# An antibody Fv against ribosomal protein uL13

The starting design is an antibody Fv modelled against a largely helical surface of uL13, a large ribosomal subunit protein from the TACK group of archaea. All structures and binding effects described here are computed, not measured.

Target sequence: MTVIDAENSIAGRLASIVAKRLLEGERIIIVNAEKAVISGNRKSVINEFKSMLEIKTLRNPKRGPKRSRRPDKILKDIVWGMLPKHNYRGRSAFKRLKVYIGFPDEFKKFKVEKIAEADISRLKGKYVYLGDVAKEIGWRGL

Starting design: VH: QVQLVQSGAEVKKPGASVKVSCKAFGYTFTFYNIHWVRQAPGQGLEWVGWIDPGDGDTNYAQKFQGRVTMTRDTSISTAYMELSRLRSDDTAVYYCARFELIYEKLDIWGQGTMVTVSS VL: DIQMTQSPSSVSASVGDRVTIACRASESSGLGLNWYQQRPGKAPQLLIYAASSLASGVPSRFSGSGSGTDFTLTINSLQPEDFATYYCQQYDDEPITFGGGTKLEIK

A model of the two together, with the target as the first chain:
Amino acid sequence: MTVIDAENSIAGRLASIVAKRLLEGERIIIVNAEKAVISGNRKSVINEFKSMLEIKTLRNPKRGPKRSRRPDKILKDIVWGMLPKHNYRGRSAFKRLKVYIGFPDEFKKFKVEKIAEADISRLKGKYVYLGDVAKEIGWRGL
Amino acid sequence: QVQLVQSGAEVKKPGASVKVSCKAFGYTFTFYNIHWVRQAPGQGLEWVGWIDPGDGDTNYAQKFQGRVTMTRDTSISTAYMELSRLRSDDTAVYYCARFELIYEKLDIWGQGTMVTVSS
Amino acid sequence: DIQMTQSPSSVSASVGDRVTIACRASESSGLGLNWYQQRPGKAPQLLIYAASSLASGVPSRFSGSGSGTDFTLTINSLQPEDFATYYCQQYDDEPITFGGGTKLEIK
């Protein structure tokens, strides 16, 4: 079991590394999901997430994936988007993932890993914290 | 259907300017950045820059700084790229592409606009 | 700037063959790498994002792998529609940069 700290990590890049390791058989806990970042202008990022909440093009929109307003579920959904959905391997990998807002005490006894390849220091431009995105689309906060 | 449709081919003389348009269909134009990428004949792809149609913010590759201007008209869901002081080595197909911010991918591309610069 | 080096620059192959295309970044890009397919006379199309994730509608014969500086696109059991030019693209840092391309030709 691996505990990964999402603080100051680029969400899409973190998610791609997590997805790869899940497919390799790792069990992964992500903490501090609200402190992950999305690269881009604040308004553009928020509008993209709002667009996802307004999805109406599916054959049965009531049965399509429900977009979450909570940062832990948002980050988990981003990882899901990178897994093969049409077979057992991807679904099994997804079951090995848990994502949390903040840092629950039960995981503080484990060695915490930071993913250097996803670190915010790789960005030259603007970014927004996932917690802030979530609040703009209806999450009440911590 | 989601698509980007670009303006037609242009022939220009050195020193002139060209303005290429890119019209969005089937999605909310202001929610996604538009990137411009060019391809000289027989060559690879070269990034020119992007525009955020929501607020008009731009970022240009250093090579084009001072010669390129990207604008948009949100009322007709159209992005523009204008390149000034054209040189023969600006001859290329110019593509617009939609940038998806979460996964950081250019997921929808226009058909391209050939710009030929010749004396 | 992160520079992308693709190899080979061209490859000749038959329908049904397995082909591997390499892309090397001058600095680590993590998994910040996309692959595009460009058929002759057409715009590029997204094939793979985040090094290994298939874009919507892309056949499973395409796969991507790698991280850091070394990335691979693999095409299993080539089909006639796969004869095209392939570009890698990093998005880890601006300016966004592309590899020089790999032209896949019918033998």

The prefixes H: and L: mark the binder's heavy and light chains, and target residues have no prefix. Numbering is sequential along each chain.

CDR-H3 lays H:Leu101, H:Ile102 and H:Tyr103 across a hydrophobic patch formed by Val45, Phe49, Ile78 and Met82. CDR-H1 sits by Glu48, and CDR-H2 reaches Asn41, Ser44 and Lys126. The light chain meets Arg13, Ile17 and Arg122. Each mutant is compared with the parent sequence, meaning the best design up to that point.

## The polar contacts around Asn41, Arg13 and Glu48

H:Gly54Asn adds a side chain where CDR-H2 makes no steady target contact. What is your verdict: a help, a hindrance, or neither for predicted binding?

Result: A hindrance. The asparagine hydrogen-bonds to Asn41, so its contacts do not explain the decline. The parent sequence stays.

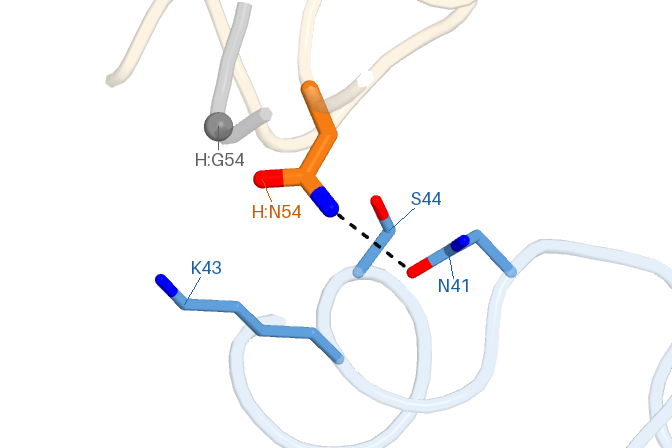
H:Gly54Asn near Asn41, Lys43 and Ser44, with the old residue gray, the new one orange and the target's residues blue. Dashes in these pictures mark polar contacts in a single prediction; the discussion ignores those that don't recur across predictions.

L:Gly32Ser replaces a CDR-L1 glycine that also lacks a steady contact. Quick check: predicted gain, loss, or wash?

Result: A large gain, and this mutant becomes the parent sequence. The serine only grazes Arg13, while H:Leu101 takes over from H:Ile102 against Glu48. These small changes hardly explain the effect, though serine may steady the loop by being less flexible than glycine.

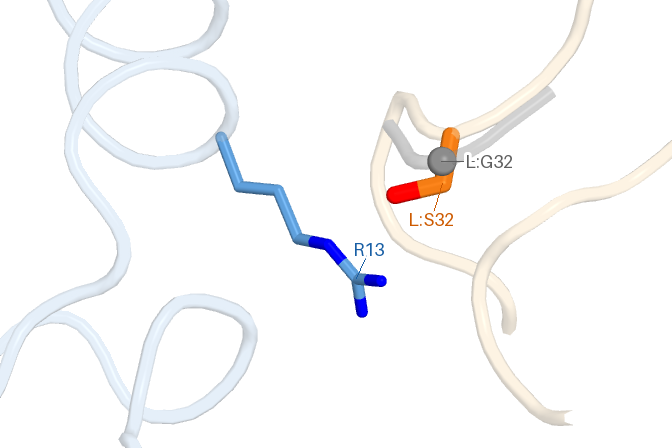
L:Gly32Ser beside the target's Arg13.

L:Asp92 forms salt bridges with Arg13 and Arg122, and its backbone hydrogen-bonds to Arg13. Will L:Asp92Ser let the modelled binder engage the target more strongly?

Result: No, about as strongly by prediction, and the aspartate stays. Serine keeps the backbone bond and hydrogen-bonds to Arg122, which suggests that a negative charge is dispensable here.

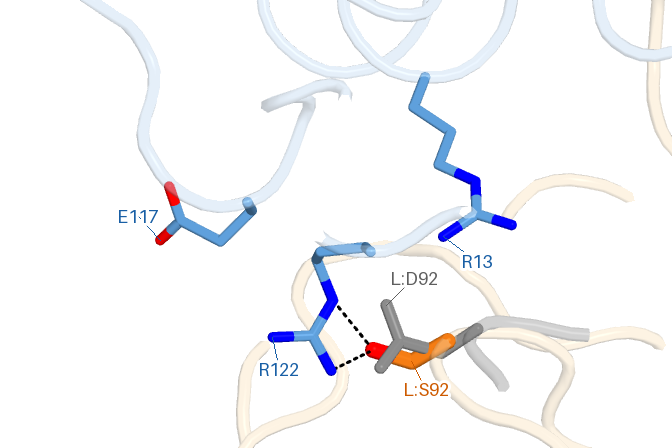
L:Asp92Ser with the target's Arg13, Glu117 and Arg122.

H:Glu100Ser replaces a CDR-H3 carboxylate that lies against Glu48. Would you expect it to help binding, hinder it, or do neither?

Result: A predicted help, and the substitution is carried forward. Serine hydrogen-bonds to Glu48, and H:Ile102 regains contact with that residue, although H:Tyr103 loses its bond to the Ile78 backbone. Exchanging a repelling charge for a hydrogen-bond donor is the likely benefit.

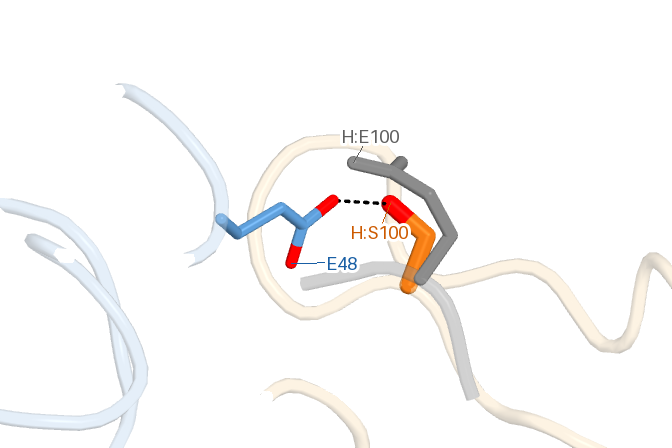
H:Glu100Ser beside the target's Glu48.

## The flanking loops: CDR-H2, CDR-L1 and CDR-H1

H:Asp52 hydrogen-bonds to Ser44, while H:Asp55 bonds to Asn41 and forms a salt bridge with Lys126. Is H:Asp52Tyr/H:Asp55Trp a computed gain, loss, or wash?

Result: A loss, so both aspartates remain. The tyrosine rests against Ser44 and hydrogen-bonds to Asn47, and the tryptophan leans on Lys43. The bulky rings probably fail to repay the lost polar bonds, but neither substitution can be blamed alone.

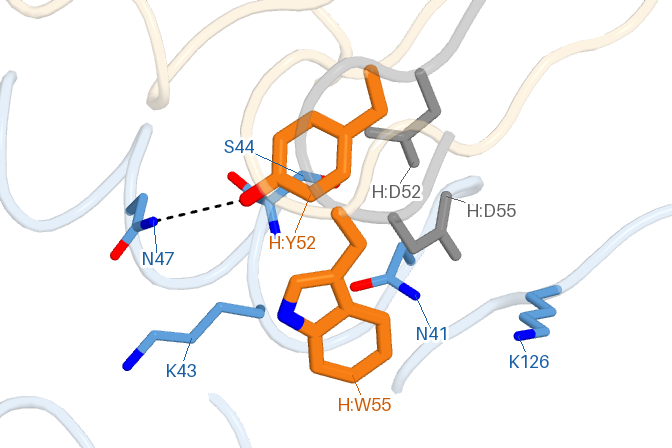
H:Asp52Tyr/H:Asp55Trp among the target's Asn41, Lys43, Ser44, Asn47 and Lys126.

L:Leu31 lies along a target helix at Ser16, Ile17 and Lys20. Will L:Leu31Gly make the predicted binding stronger?

Result: No, it is predicted to be weaker, and leucine is kept. Glycine merely brushes Ser16, and both the contact of L:Tyr91 with Arg13 and the H:Asp55 salt bridge disappear. This helix face seems to need a side chain long enough to cover it.

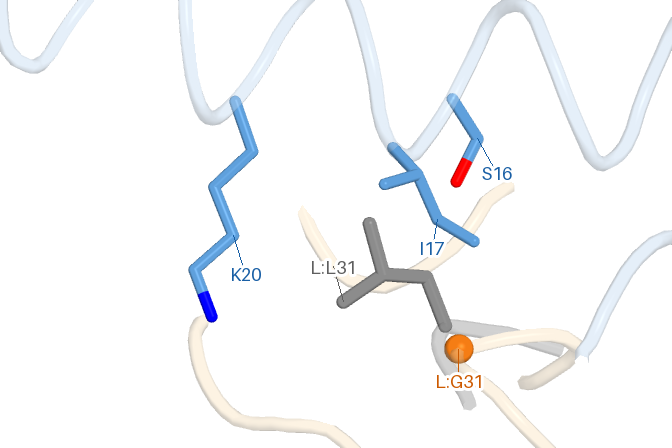
L:Leu31Gly with the target's Ser16, Ile17 and Lys20.

H:Tyr32Lys replaces a CDR-H1 ring that rests against Glu48. Your verdict on modelled binding: a help, a hindrance, or neither?

Result: Neither, really, and the parent sequence stands. Lysine keeps the contact and adds a salt bridge to Glu48, while H:Asp55 loses its bridge to Lys126. The changes may cancel, or the new ion pair may only just repay the cost of shedding water.

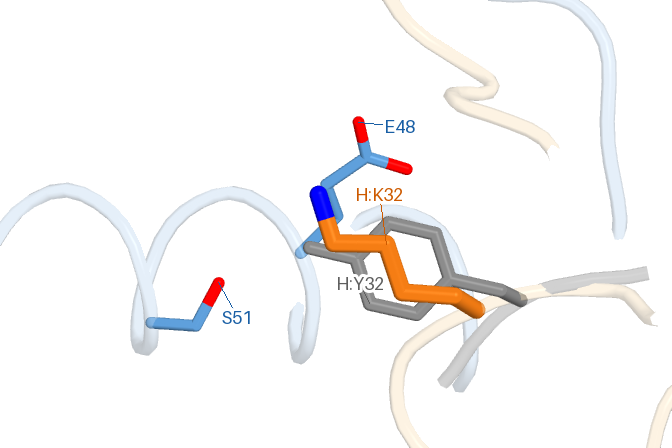
H:Tyr32Lys near the target's Glu48 and Ser51.

H:Phe31 contacts Asn47 and Ser51, and H:Gly54 now skims Ser44. Quick check on H:Phe31Val/H:Gly54Asn: predicted gain, loss, or wash?

Result: A gain, and both substitutions join the parent sequence. Valine sits against Asn47 and Glu48, asparagine touches Lys43 and hydrogen-bonds to Ser44, and H:Leu101 reaches Gly40. Alone in an earlier parent sequence, H:Gly54Asn bonded to Asn41 and did worse. Its value may depend on its surroundings, or valine may supply the benefit; without a valine-only mutant, the credit cannot be assigned.

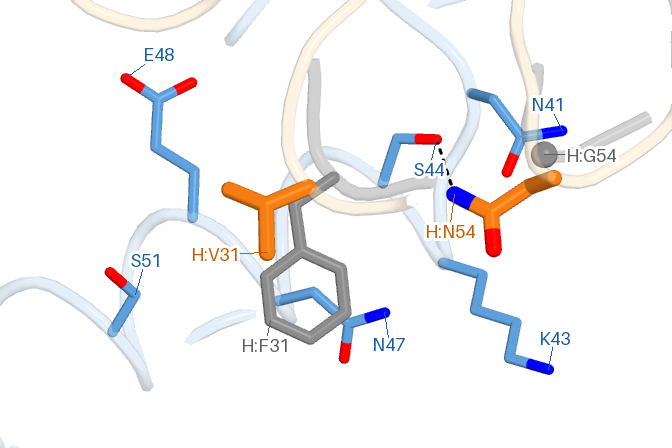
H:Phe31Val/H:Gly54Asn with the target's Asn41, Lys43, Ser44, Asn47, Glu48 and Ser51.

## The hydrophobic patch and its rim

H:Ile102 nestles against Glu48, Phe49 and Ile78, with a backbone bond to Glu48, while L:Ser53 hydrogen-bonds to the Met82 backbone. Will H:Ile102Thr/L:Ser53Thr let the modelled binder hold on more strongly?

Result: No, far less strongly by prediction, and neither is kept. H:Thr102 retains the backbone bond and the Ile78 contact and adds a hydrogen bond to Glu48, but loses Phe49. L:Thr53 only grazes Gly81 and Met82, and L:Tyr49 lets go of both. Reduced hydrophobic cover and a disturbed light-chain edge are both plausible causes, which this mutant cannot separate.

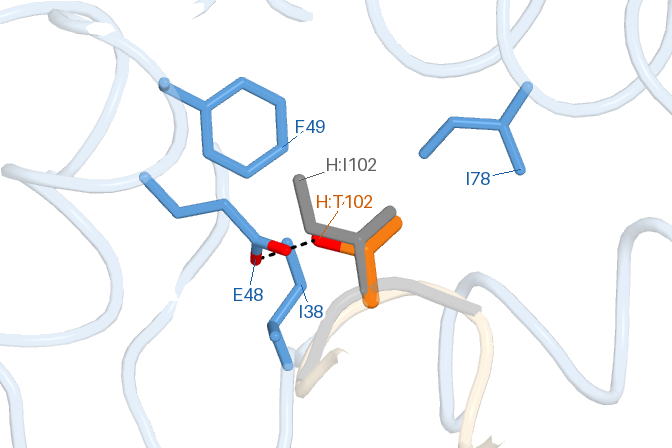
H:Ile102Thr among the target's Ile38, Glu48, Phe49 and Ile78.

H:Leu101 covers Gly40, Ser44 and Val45, and its backbone bonds to Glu48. Is H:Leu101Val expected to be a help, a hindrance, or neither?

Result: A hindrance, so leucine stays. Valine keeps Val45 and the backbone bond but loses Gly40 and Ser44, and some contacts with Arg13, Lys124 and Lys126 lapse elsewhere. Valine is also hydrophobic, so its shorter reach is the likely problem.

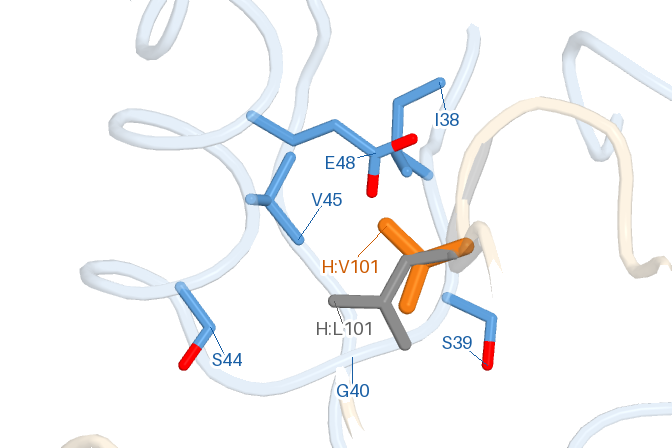
H:Leu101Val with the target's Ile38, Ser39, Gly40, Ser44, Val45 and Glu48.

H:Tyr32Leu exchanges the ring lying against Glu48 for an aliphatic side chain. Computed gain, loss, or wash?

Result: A loss, and tyrosine is retained. Leucine still touches Glu48, but H:Asn54 loses its bond to Ser44. Since lysine is tolerated here, a long side chain with a polar tip may suit this acidic neighbour better than a purely greasy one.

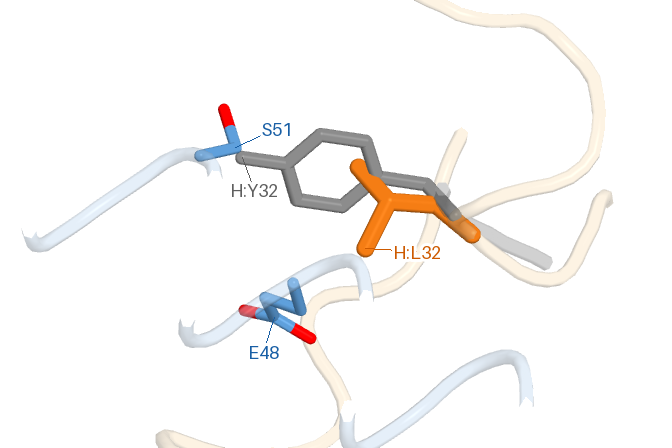
H:Tyr32Leu near the target's Glu48 and Ser51.

## The surfaces facing CDR-L1 and CDR-H3

L:Gly30 makes only glancing contact with Glu117. Will L:Gly30His strengthen the predicted binding?

Result: No, the computed binding is far weaker, and glycine stays. Histidine lies against Glu117 and Arg122 and hydrogen-bonds to the latter, but across the interface H:Asn54 and H:Asp55 lose their bonds to Ser44, Asn41 and Lys126. The added bulk may shift the whole Fv, or the loop may need a backbone shape that favors glycine.

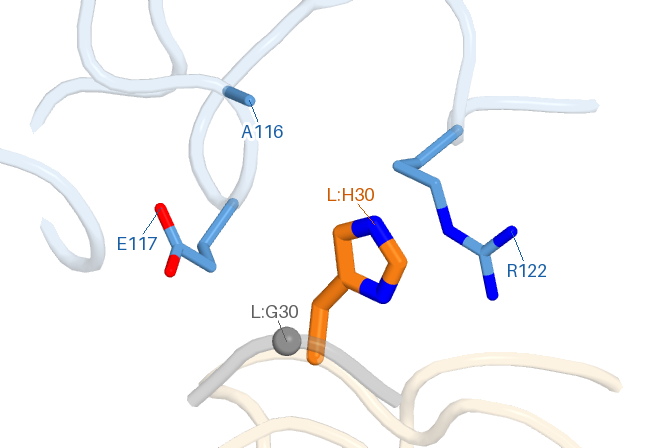
L:Gly30His near the target's Ala116, Glu117 and Arg122, with the old binder laid onto the new pose.

H:Ser100 hydrogen-bonds to Glu48, and L:Ser32 brushes Arg13. H:Ser100Glu/L:Ser32Gly restores the starting residue at both positions. Is that a help, a hindrance, or neither for predicted binding?

Result: A large hindrance, so both serines remain. Glutamate again puts a negative charge beside Glu48, glycine still brushes Arg13, and H:Asn54 and H:Asp55 lose their polar bonds. Charge repulsion and a looser loop may both contribute, in keeping with the earlier single substitutions.

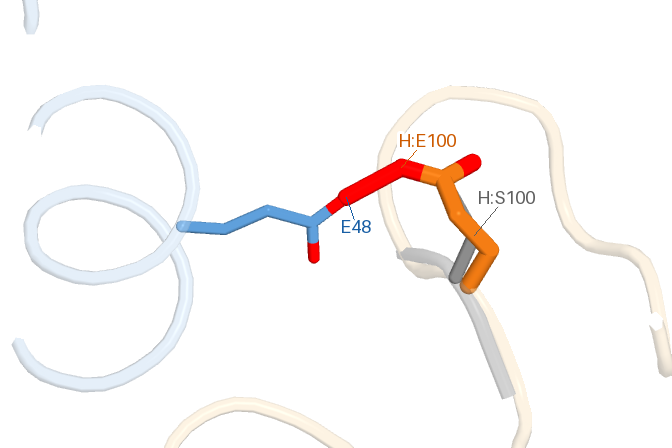
H:Ser100Glu beside the target's Glu48.

L:Leu31Gln puts an amide side chain where leucine covers Ser16, Ile17 and Lys20. Quick check: modelled gain, loss, or wash?

Result: A wash, and the parent sequence is unchanged. Glutamine covers the same residues, while L:Ala50 and L:Ser53 settle against Met82. Taken with the glycine mutant, this suggests that reach matters more than hydrophobicity here.

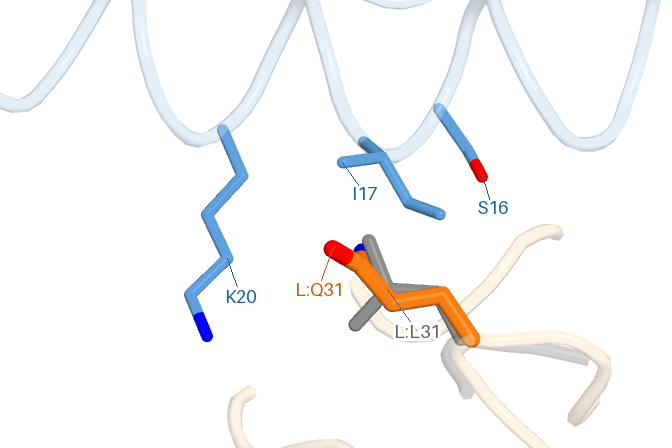
L:Leu31Gln with the target's Ser16, Ile17 and Lys20.

H:Tyr103 rests against Met82. Will H:Tyr103Leu let the modelled binder engage the target more strongly?

Result: No, far less strongly by prediction, so tyrosine stays. Leucine scarcely reaches Ile78 and Met82, the neighbouring H:Ile102 loses Ile78, and H:Asn54 loses its bond to Ser44. The broad ring probably fills space and supports the loop in a way that leucine cannot.

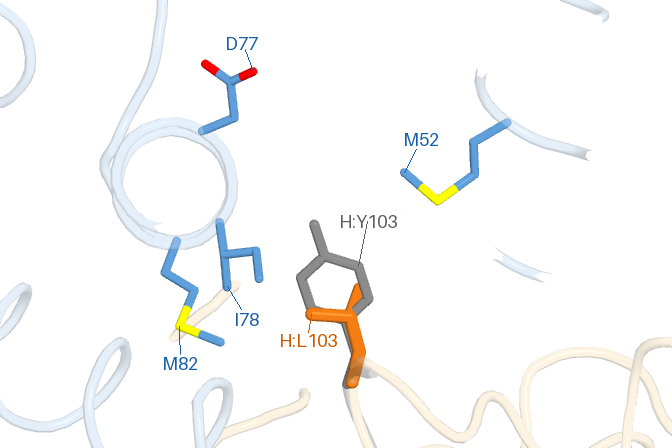
H:Tyr103Leu among the target's Met52, Asp77, Ile78 and Met82.

H:Tyr103Glu replaces the same ring on Met82 with a carboxylate. What is your verdict on predicted binding: a help, a hindrance, or neither?

Result: A large hindrance, and the mutant is set aside. Glutamate finds no steady contact, the H:Asn54 bond to Ser44 goes, and L:Tyr91 no longer lies against Arg13. Losing the ring is probably costly again, and a negative charge is likely a poor match for a hydrophobic surface near Asp77.

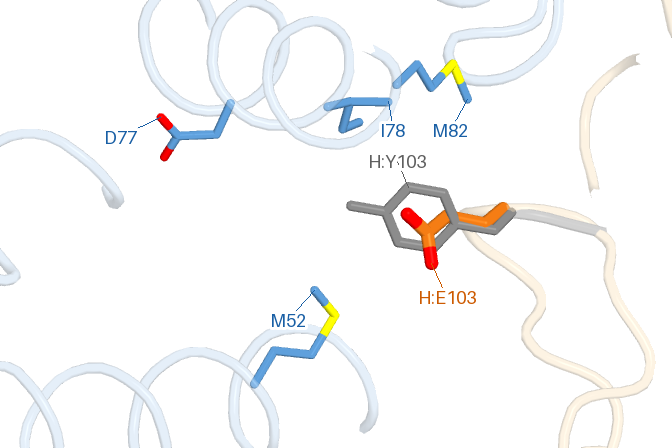
H:Tyr103Glu among the target's Met52, Asp77, Ile78 and Met82.

L:Ser28Asp changes a CDR-L1 residue that only skims Arg122. Is the prediction a gain, a loss, or a wash?

Result: A wash, and serine is kept. Aspartate sits near the like-charged Glu117, and L:Ala50 picks up contact with Met82. Water may screen the repulsion at this edge of the interface.

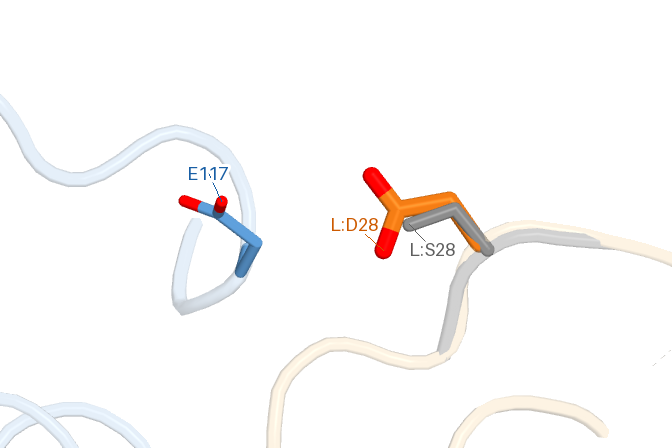
L:Ser28Asp beside the target's Glu117.

## The whole interface

The best design carries H:Phe31Val/H:Gly54Asn/H:Glu100Ser/L:Gly32Ser. It is predicted to bind far better than the start, and its interface is modelled with confidence.

Best design: VH: QVQLVQSGAEVKKPGASVKVSCKAFGYTFTVYNIHWVRQAPGQGLEWVGWIDPNDGDTNYAQKFQGRVTMTRDTSISTAYMELSRLRSDDTAVYYCARFSLIYEKLDIWGQGTMVTVSS VL: DIQMTQSPSSVSASVGDRVTIACRASESSGLSLNWYQQRPGKAPQLLIYAASSLASGVPSRFSGSGSGTDFTLTINSLQPEDFATYYCQQYDDEPITFGGGTKLEIK

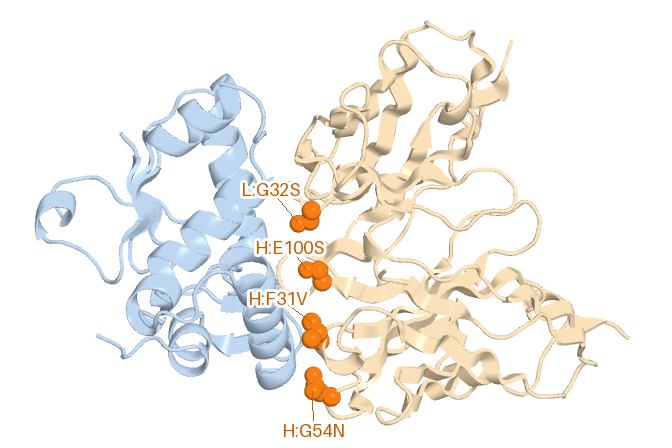
The final complex, with the target pale blue, the binder pale orange and the side chains that differ from the start as orange spheres.

The predictions favor a CDR-H3 that fills the hydrophobic patch: leucine at H:101 over Gly40, Ser44 and Val45, a large aromatic residue at H:103 against Met82 and, less certainly, isoleucine at H:102 against Phe49 and Ile78. Beside Glu48, they favor a small, neutral hydrogen-bond donor at H:100 and a long, polar-tipped side chain at H:32. Valine at H:31 and asparagine at H:54 are supported as a pair, alongside the aspartates at H:52 and H:55.

On the light chain, they favor serine at L:32, glycine at L:30 and a side chain of about leucine's or glutamine's length at L:31. L:28 and L:92 each accept serine or aspartate. H:Glu104, H:Asp57 and L:Asp93 form modelled salt bridges with Arg13, Lys126 and Lys124 respectively, though no mutant tests them.

The changes to avoid are an acid at H:100, smaller side chains at H:101 or H:103, glycine at L:31 or L:32, bulk at L:30, and paired aromatics at H:52 and H:55. A new local contact does not ensure better predicted binding, especially when bonds elsewhere in the interface are lost.